Substitutions in a minibinder against a DUF3368 domain-containing protein from Chromatiaceae

Target sequence: MARIVCNTGPLIALERIEQLALLKAVFGQVMIPSAVEREFLAGQPVGSTFLEAQASGWLQVTDLEEAPDPLLSRLLDAGEAAVIQLARVSRIKEVLIDERKGRKVARQVYGLRTLGTVSVLLEAKQSGLIDSVGQPLALMREQGYRIHEDIVLGALVQAGEKPKTR

Starting binder, the first reference: HLSVDEELERVRRRLEELESPVRRFAEQVAEEISGELPPDDDDPPESEEAQLARYAETGEAMMEVMEDLFAEFVEILERRRQ

Folding the sequences together gives this model.
């Protein structure tokens, strides 16, 4: 059974730095709703590593039988609403969402635990899968992924890495 | 083609599904506003004004969903009367 339901942002961020496989290494099995798959593929015309993840079975794409409940649809965009709804109906307690509103709704309204892309990188370093958190974060930001400077600094401190001063 | 009874049960189920989210949200907001719960959030800093605005937005969405469900309930009853 999947441990976590993942939103589009973290998938894109990890795919663009060629580290999508970290999700398998950290979580084992990951679920995404069809809405997230569609959003991801629309932005990634050549998604070879994503297709391999599906084919190997660790990244599970799941259709929702019903649309997200009306509250989710009013509060969040289609991808985030689908992530939270899928977690609820599948009885999965964790969601991987980077955007503040989605994280707050997941925790405060629906009682889910939230993780961010930074948490994936921190766990990967702690497990010896990557040598630094700073380098992949810098690359993600060069690729246009928006992540608050305070979150980057906090991740570097937690990882025992120094921020660039120059 | 849902019957009247099936439509009423659908509305009842949706109201039931809202109970826990609404109660949880109210409890979380009350604890944060009272200052009894330290921030345990890995999100970036947020001003008190932005925080209160976000709470109000969520509460407004809850109110709008409830209004829609009540309107649907009334509409179903009106159709049965006719």
């Amino acid at each position: 059974m999947a441990r976590i339901v993942c939103n589009t942002g973290p998938l894109i961020a990890l795919e663009r730095i060629e580290q999508l496989a970290l999700l398998k290494a950290v979580f084992g099995q990951v679920m995404i709703p069809s809405a997230v798959e569609r959003e991801f593929l629309a932005g990634q015309p050549v998604g070879s590593t994503f297709l391999e993840a599906q084919a190997s079975g660790w990244l599970q794409v799941t259709d929702l039988e019903e649309a997200p409940d009306p509250l989710l649809s009013r509060l969040l965009d289609a991808g985030e609403a689908a992530v939270i709804q899928l977690a609820r109906v599948s009885r999965i307690k964790e969601v991987l969402i980077d955007e503040r509103k989605g994280r707050k709704v997941a925790r405060q309204v629906y009682g889910l635990r939230t993780l961010g892309t930074v948490s994936v990188l921190l766990e990967a370093k702690q497990s010896g899968l990557i040598d630094s958190v700073g380098q992949p974060l810098a690359l993600m930001r060069e690729q246009g992924y928006r992540i608050h400077e305070d979150i980057v600094l906090g991740a570097l401190v937690q990882a025992g890495e120094k921020p660039k001063t120059r | 083609h849902l019957s009247v009874d099936e439509e009423l049960e659908r509305v009842r189920r949706r109201l039931e599904e809202l109970e826990s989210p609404v109660r949880r949200f109210a409890e979380q907001v009350a604890e944060e506003i009272s200052g009894e719960l330290p921030p345990d959030d890995d999100d970036p800093p947020e001003s008190e004004e932005a925080q209160l605005a976000r709470y109000a937005e969520t509460g407004e969405a809850m109110m709008e969903v409830m209004e829609d469900l009540f309107a649907e309930f009334v509409e179903i009853l009106e159709r049965r009367r006719q």

All structures and binding effects here were computed rather than measured, so they may be mistaken.

1. We began with Asp42Tyr + Met62Val + Glu64Tyr in the binder. Asp42, in the loop, and Glu64, in the second helix, had formed salt bridges with target Arg103 and Arg74, while Met62 touched target Leu71 and Val109. Predicted binding was weaker. Both tyrosines lay against the target without those bridges, and the shorter Val62 no longer reached target Val109. No one substitution could be blamed.

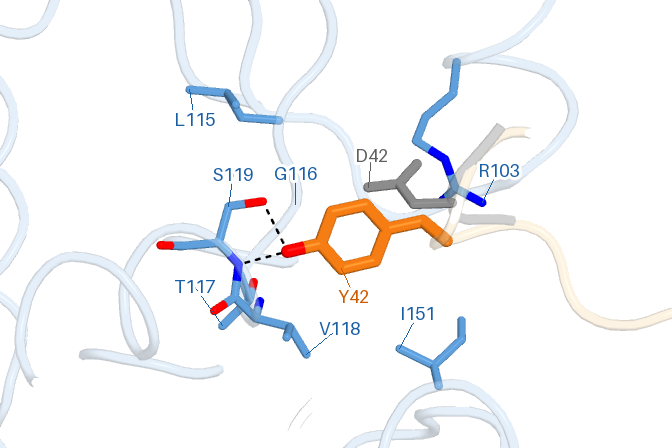
Asp42Tyr near target Arg103, Gly116, Val118 and Ile151, with the old side chain gray, the new one orange and target residues blue. Each close-up shows one of several predicted models, with close polar atoms joined by dashes; the text goes by what most predictions agree on, which may be fewer bonds.

2. Next came Glu46Asn + Glu57Lys + Asp68His. These binder acids had met target Arg100, Lys101 and Arg74, respectively. The variant was far less likely to bind, by the model, and could not be placed reliably. Removing negative charge opposite a basic surface probably hurt, as might setting lysine against lysine.

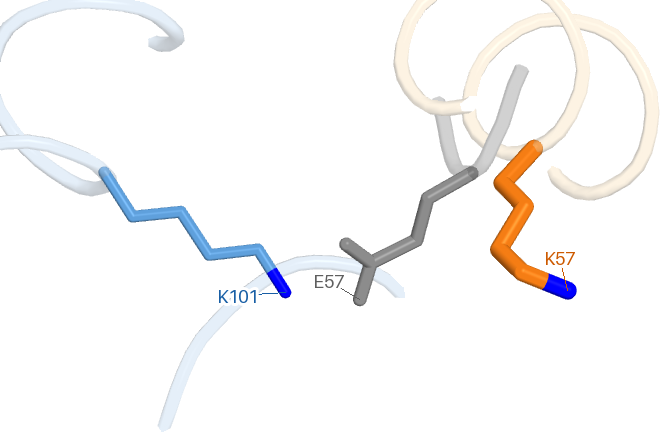
Glu57Lys beside target Lys101.

3. In Arg24Asp + Pro45Thr + Ala61Gly, the original first-helix arginine had lain across target Gln108 to Gly111, the proline against target Asp150, and the alanine against target Leu75. The combination was predicted to be very harmful. Its position on the target was uncertain, but aspartate offers little covering surface, and both other changes could have loosened the backbone.

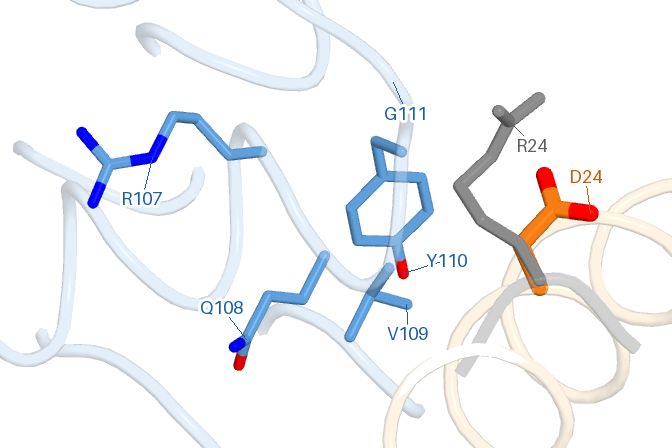
Arg24Asp near target Arg107 to Gly111, with the variant laid onto the earlier design's pose.

4. Ser47Thr altered a binder loop residue with no lasting target contact. It was predicted to be harmless but no help, and the starting design remained the reference. Threonine also stayed clear of the target, which probably explained the tolerance.

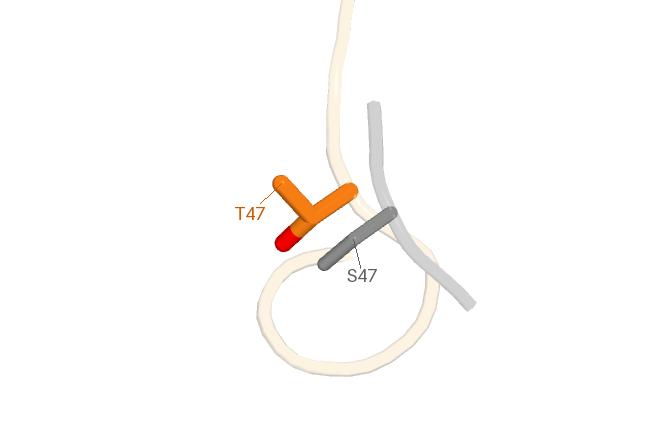
Ser47Thr, with no target residue close enough to be drawn.

5. Leu18Trp enlarged a first-helix residue that had touched target Leu71. We obtained a design expected to be a weaker binder. Tryptophan still met that leucine, while binder Pro21 shifted from target Tyr110 to Val109. The bulky ring may have nudged the helix, though the contacts gave no clear explanation.

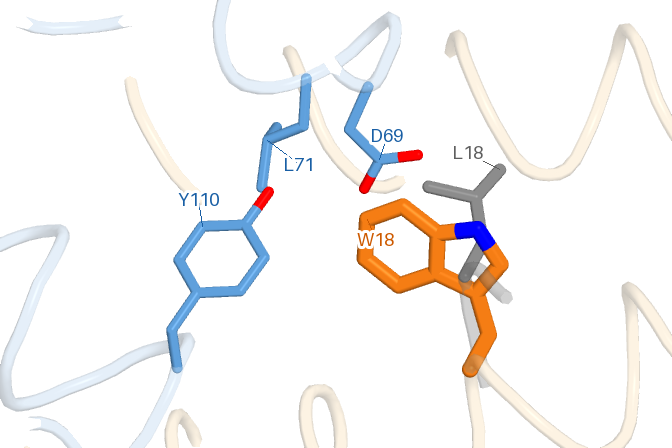
Leu18Trp near target Asp69, Leu71 and Tyr110.

6. We then tried Pro44Val + Arg54Met + Ala61Met. Binder Pro44 had nestled against target Arg100, His148 and Ile151, Arg54 had hydrogen-bonded to target Gln108, and Ala61 had faced target Leu75. Predicted binding was much weaker, with no dependable arrangement of the complex. Methionine could not replace the arginine's hydrogen bonding and might have been crowded at position 61.

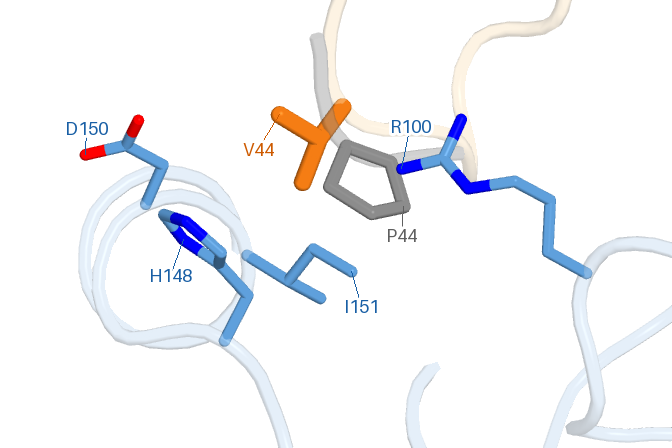
Pro44Val near target Arg100, His148, Asp150 and Ile151.

7. Asp41Glu + Asp43Glu + Thr58Leu lengthened three binder side chains. Asp41 had lacked a steady partner, Asp43 had bridged to target Arg103 and Arg107, and Thr58 had touched target Leu75. The model made this variant less likely to bind. Glu43 paired with target Arg100, Arg103 and Lys104, Leu58 also reached target Val109, and Glu41 stayed free. Binder Pro44 and Glu46 lost interactions with target Arg100, so the new pairings perhaps disturbed the loop.

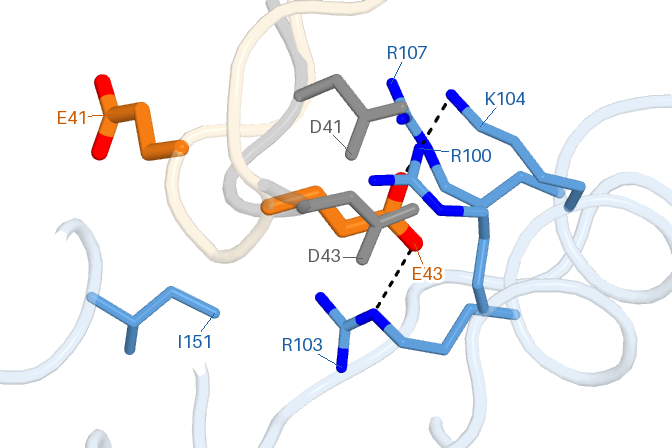
Asp43Glu and Asp41Glu near target Arg100, Arg103, Lys104 and Arg107.

8. With Asp41Tyr + Pro45Asp + Thr58Leu, we replaced the binder's unpartnered aspartate and its contacts with target Asp150 and Leu75. The result was expected to be a far weaker binder. No trustworthy placement emerged, although trading a rigid proline for an acid beside target Asp150 could have brought both flexibility and repulsion.

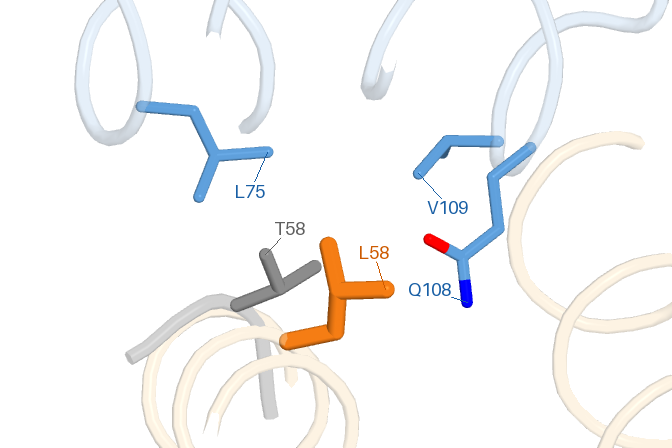
Thr58Leu near target Leu75, Gln108 and Val109.

9. Asp41Glu + Pro44Val + Glu46Ile stayed within the binder loop, where Asp41 had been free and both Pro44 and Glu46 had touched target Arg100. The set was predicted to be harmful. Glu41 found no partner, Ile46 still met target Arg100, and Val44 retained only target His148. Binder Arg54 also lost its contacts, suggesting that the disturbance spread to the second helix.

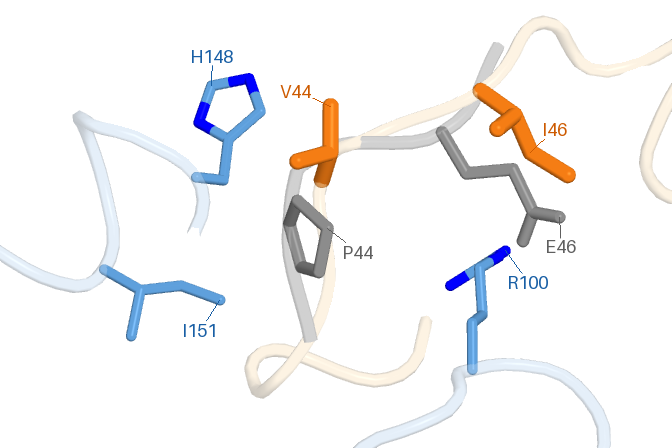
Pro44Val and Glu46Ile near target Arg100, His148 and Ile151.

10. Asp41Ile, on its own, put a branched hydrocarbon at that unengaged loop position. Predicted binding was much stronger, and this variant became the reference. Ile41 settled against target Gly154 and Gln158, while binder Asp42 now hydrogen-bonded to the backbone of target Ser119. Glycine leaves room on a helix surface, and isoleucine probably filled it and helped seat the loop.

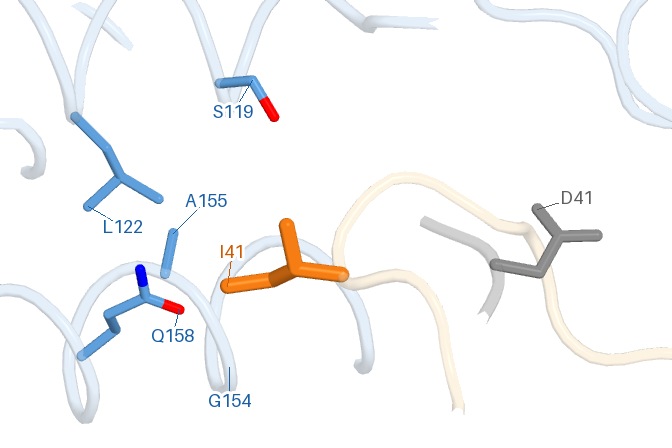
Asp41Ile near target Leu122, Gly154 and Gln158, with the old binder laid onto the new pose.

11. Leu18Tyr + Glu32Asp + Asp42Pro followed. Binder Leu18 had grazed target Leu71, Glu32 had engaged target Lys104 and Gln108, and Asp42 had hydrogen-bonded to target Gly116 and Ser119. By the model, binding became far less likely. Tyr18 gained a hydrogen bond to target Asp69, but Asp32 and Pro42 only brushed the surface, and binder Ile41 lost its contacts. Proline's inability to replace the aspartate's bonds may have unseated the loop.

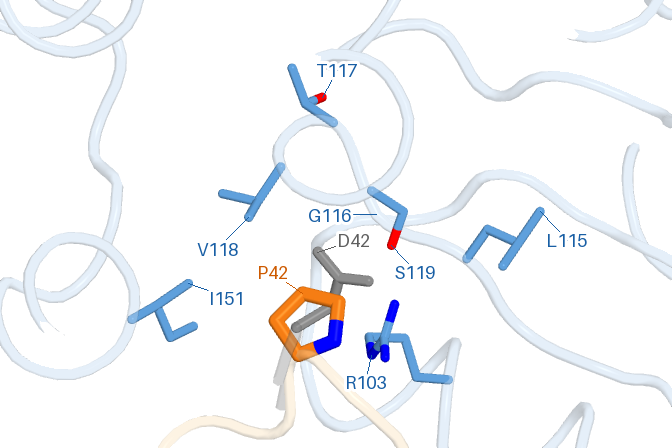
Asp42Pro near target Arg103, Gly116, Ser119 and Ile151.

12. Arg54Lys kept the charge of a binder residue that had hydrogen-bonded to target Gln108 and lain against target Lys104. This substitution alone was predicted to be very harmful. Lysine made no steady contact, and binder Glu32 lost its bridge to target Lys104. Arginine's reach and flat, hydrogen-bonding tip apparently mattered, since charge alone did not suffice.

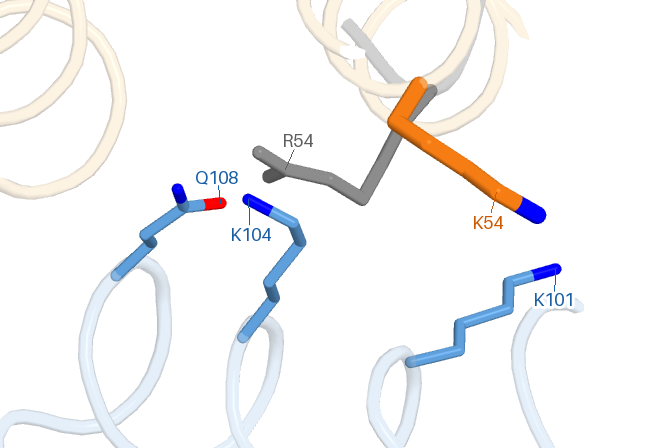
Arg54Lys near target Lys101, Lys104 and Gln108.

13. We moved to Arg24His + Ile41Leu + Thr58Ile, at binder positions touching target Gln108 to Gly111, Gly154 and Gln158, and Leu75, respectively. Predicted binding weakened. His24 hydrogen-bonded to the backbone of target Arg107 instead of Val109, and Ile58 added contact with target Val109. Leu41 missed target Gln158, hinting that shape mattered there as well as hydrophobicity.

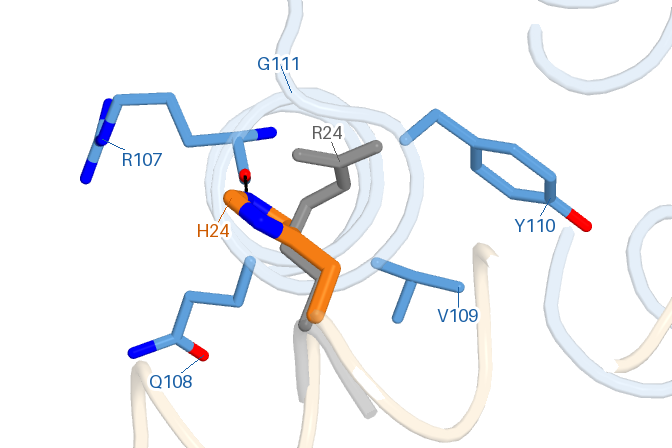
Arg24His near target Arg107 to Gly111.

14. In Arg24Phe + Asp42Glu + Val65Thr, the outgoing binder residues had covered target Gln108 to Gly111, bonded to target Gly116 and Ser119, and touched target Pro70, Leu71 and Arg74. This variant was expected to be a much weaker binder. Yet Phe24 covered most of the same stretch, Glu42 kept its hydrogen bonds and bridged to target Arg103, and Thr65 hydrogen-bonded to target Arg74. The contacts did not explain the loss.

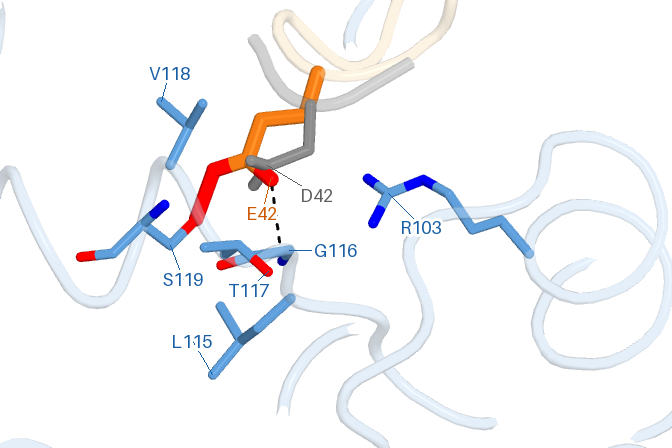
Asp42Glu near target Arg103, Gly116, Val118 and Ser119.

15. Pro21Asn + Arg24Phe + Glu64Leu replaced the binder's proline against target Tyr110, its arginine across target Gln108 to Gly111, and a salt bridge to target Arg74. Together they were predicted to be helpful, giving a new reference. Asn21 met target Val109, Phe24 lay over target Gln108, Val109 and Gly111, and Leu64 rested against target Arg74. Added nonpolar contact may have helped, but no substitution was isolated, and Phe24 had also appeared in the preceding variant.

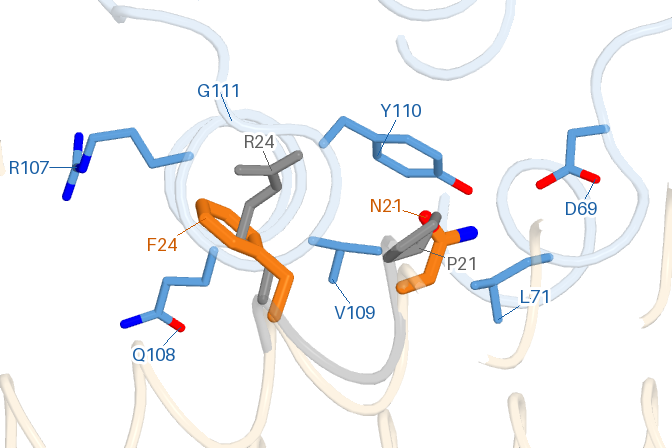
Arg24Phe and Pro21Asn near target Leu71 and Arg107 to Gly111.

16. Then came Pro44Glu + Thr58Ile + Met63Val. Binder Pro44 had touched target Arg100 and Ile151, Thr58 had touched target Leu75, and Met63 had no steady partner. Predicted binding was essentially unchanged, so the reference stayed. Glu44 bridged to target Arg100, Ile58 also reached target Val105, and Val63 remained free. Binder Ile41 lost target Gln158, so gains and losses may have cancelled.

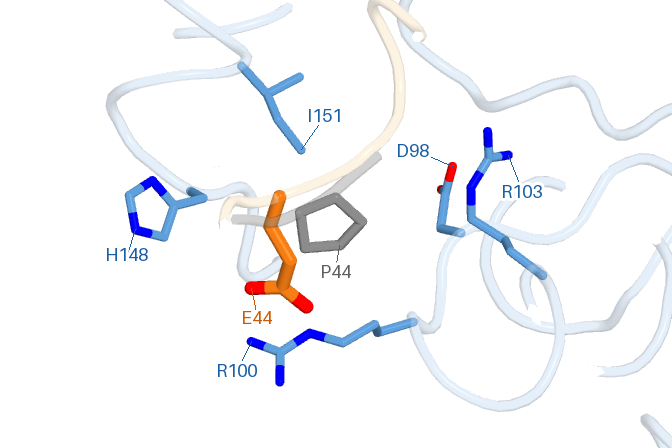
Pro44Glu near target Arg100, His148 and Ile151.

17. Phe24Trp + Asp40Thr + Val65Leu changed the binder's ring over target Gln108, Val109 and Gly111, an acid bridging to target Arg103, and a contact with target Pro70 and Leu71. The variant was less likely to bind, by the model. Trp24 and Leu65 kept those partners, with Trp24 also bonding to the backbone of target Arg107. Thr40 made no steady contact, and binder Ile41 and Asp42 each lost an interaction, so a looser loop was a plausible cause.

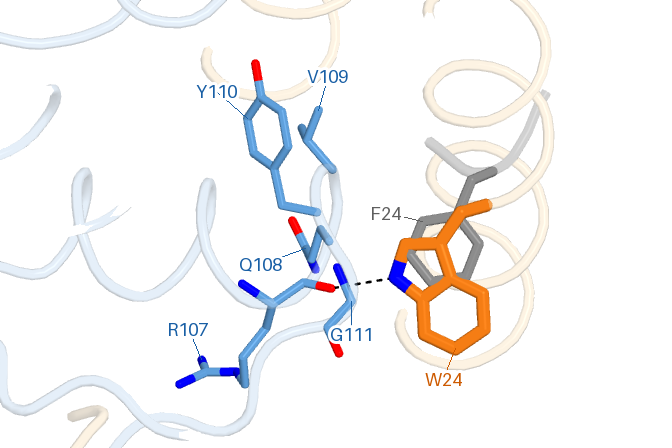
Phe24Trp near target Arg107 to Gly111.

18. In Glu17Pro + Phe24Glu + Met62Val, binder Glu17 had sat near the like-charged target Asp69, while Phe24 and Met62 had both touched target Val109. The changes were predicted to be harmful. Pro17 only skimmed target Arg88, Glu24 lost target Gln108, and Val62 again fell short of target Val109. Thinner nonpolar cover, or proline straining the helix, may have outweighed any relief of repulsion.

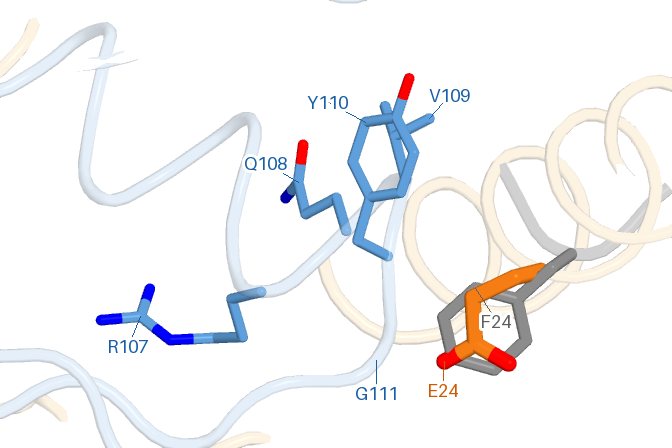
Phe24Glu near target Arg107 to Gly111.

The best design overall was variant 15, carrying Pro21Asn + Arg24Phe + Asp41Ile + Glu64Leu. Its modelled interface was confident, and it was expected to be a much stronger binder than the start.

Final sequence: HLSVDEELERVRRRLEELESNVRFFAEQVAEEISGELPPDIDDPPESEEAQLARYAETGEAMMLVMEDLFAEFVEILERRRQ

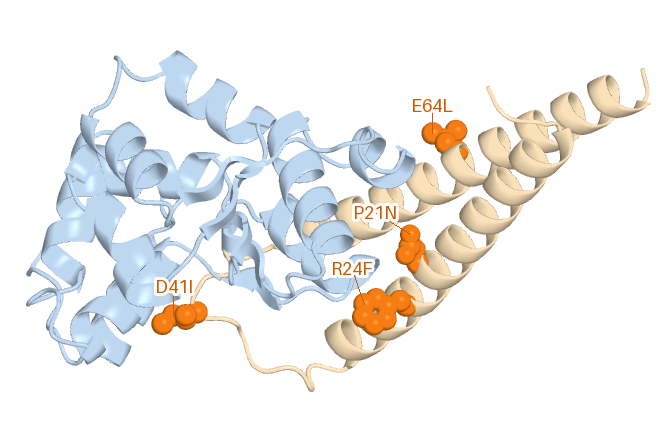
The whole final complex, with the target pale blue, the binder pale orange and the side chains that differ from the start as orange spheres.

What did this target want? In the binder loop, the predictions favored isoleucine at 41, against target Leu122, Gly154 and Gln158, the only gain traced to a single substitution. Around it they favored aspartates: binder Asp40 and Asp43 facing target Arg103 and Arg107, and Asp42 bonding to target Gly116 and Ser119. Variants that changed these acids, even to glutamate, had weaker predicted binding, though other substitutions always came along.

On the binder helices, the predictions favored arginine at 54 for target Gln108, and acids at 32, 57 and 68 for target Lys104, Lys101 and Arg74. The best design covered the target surface around Leu71, Leu75 and Val109 with the nonpolar Phe24, Ala61, Met62 and Val65, while its Leu64 lay against target Arg74.

The clearest things to avoid were lysine at binder position 54 and tryptophan at 18, each predicted to be harmful alone. Combinations with an acid at 24, valine at 62 or a replacement for Pro45 were also disfavored. Extra salt bridges did not reliably strengthen predicted binding, and the model seemed to reward side chains that fitted without displacing their neighbors.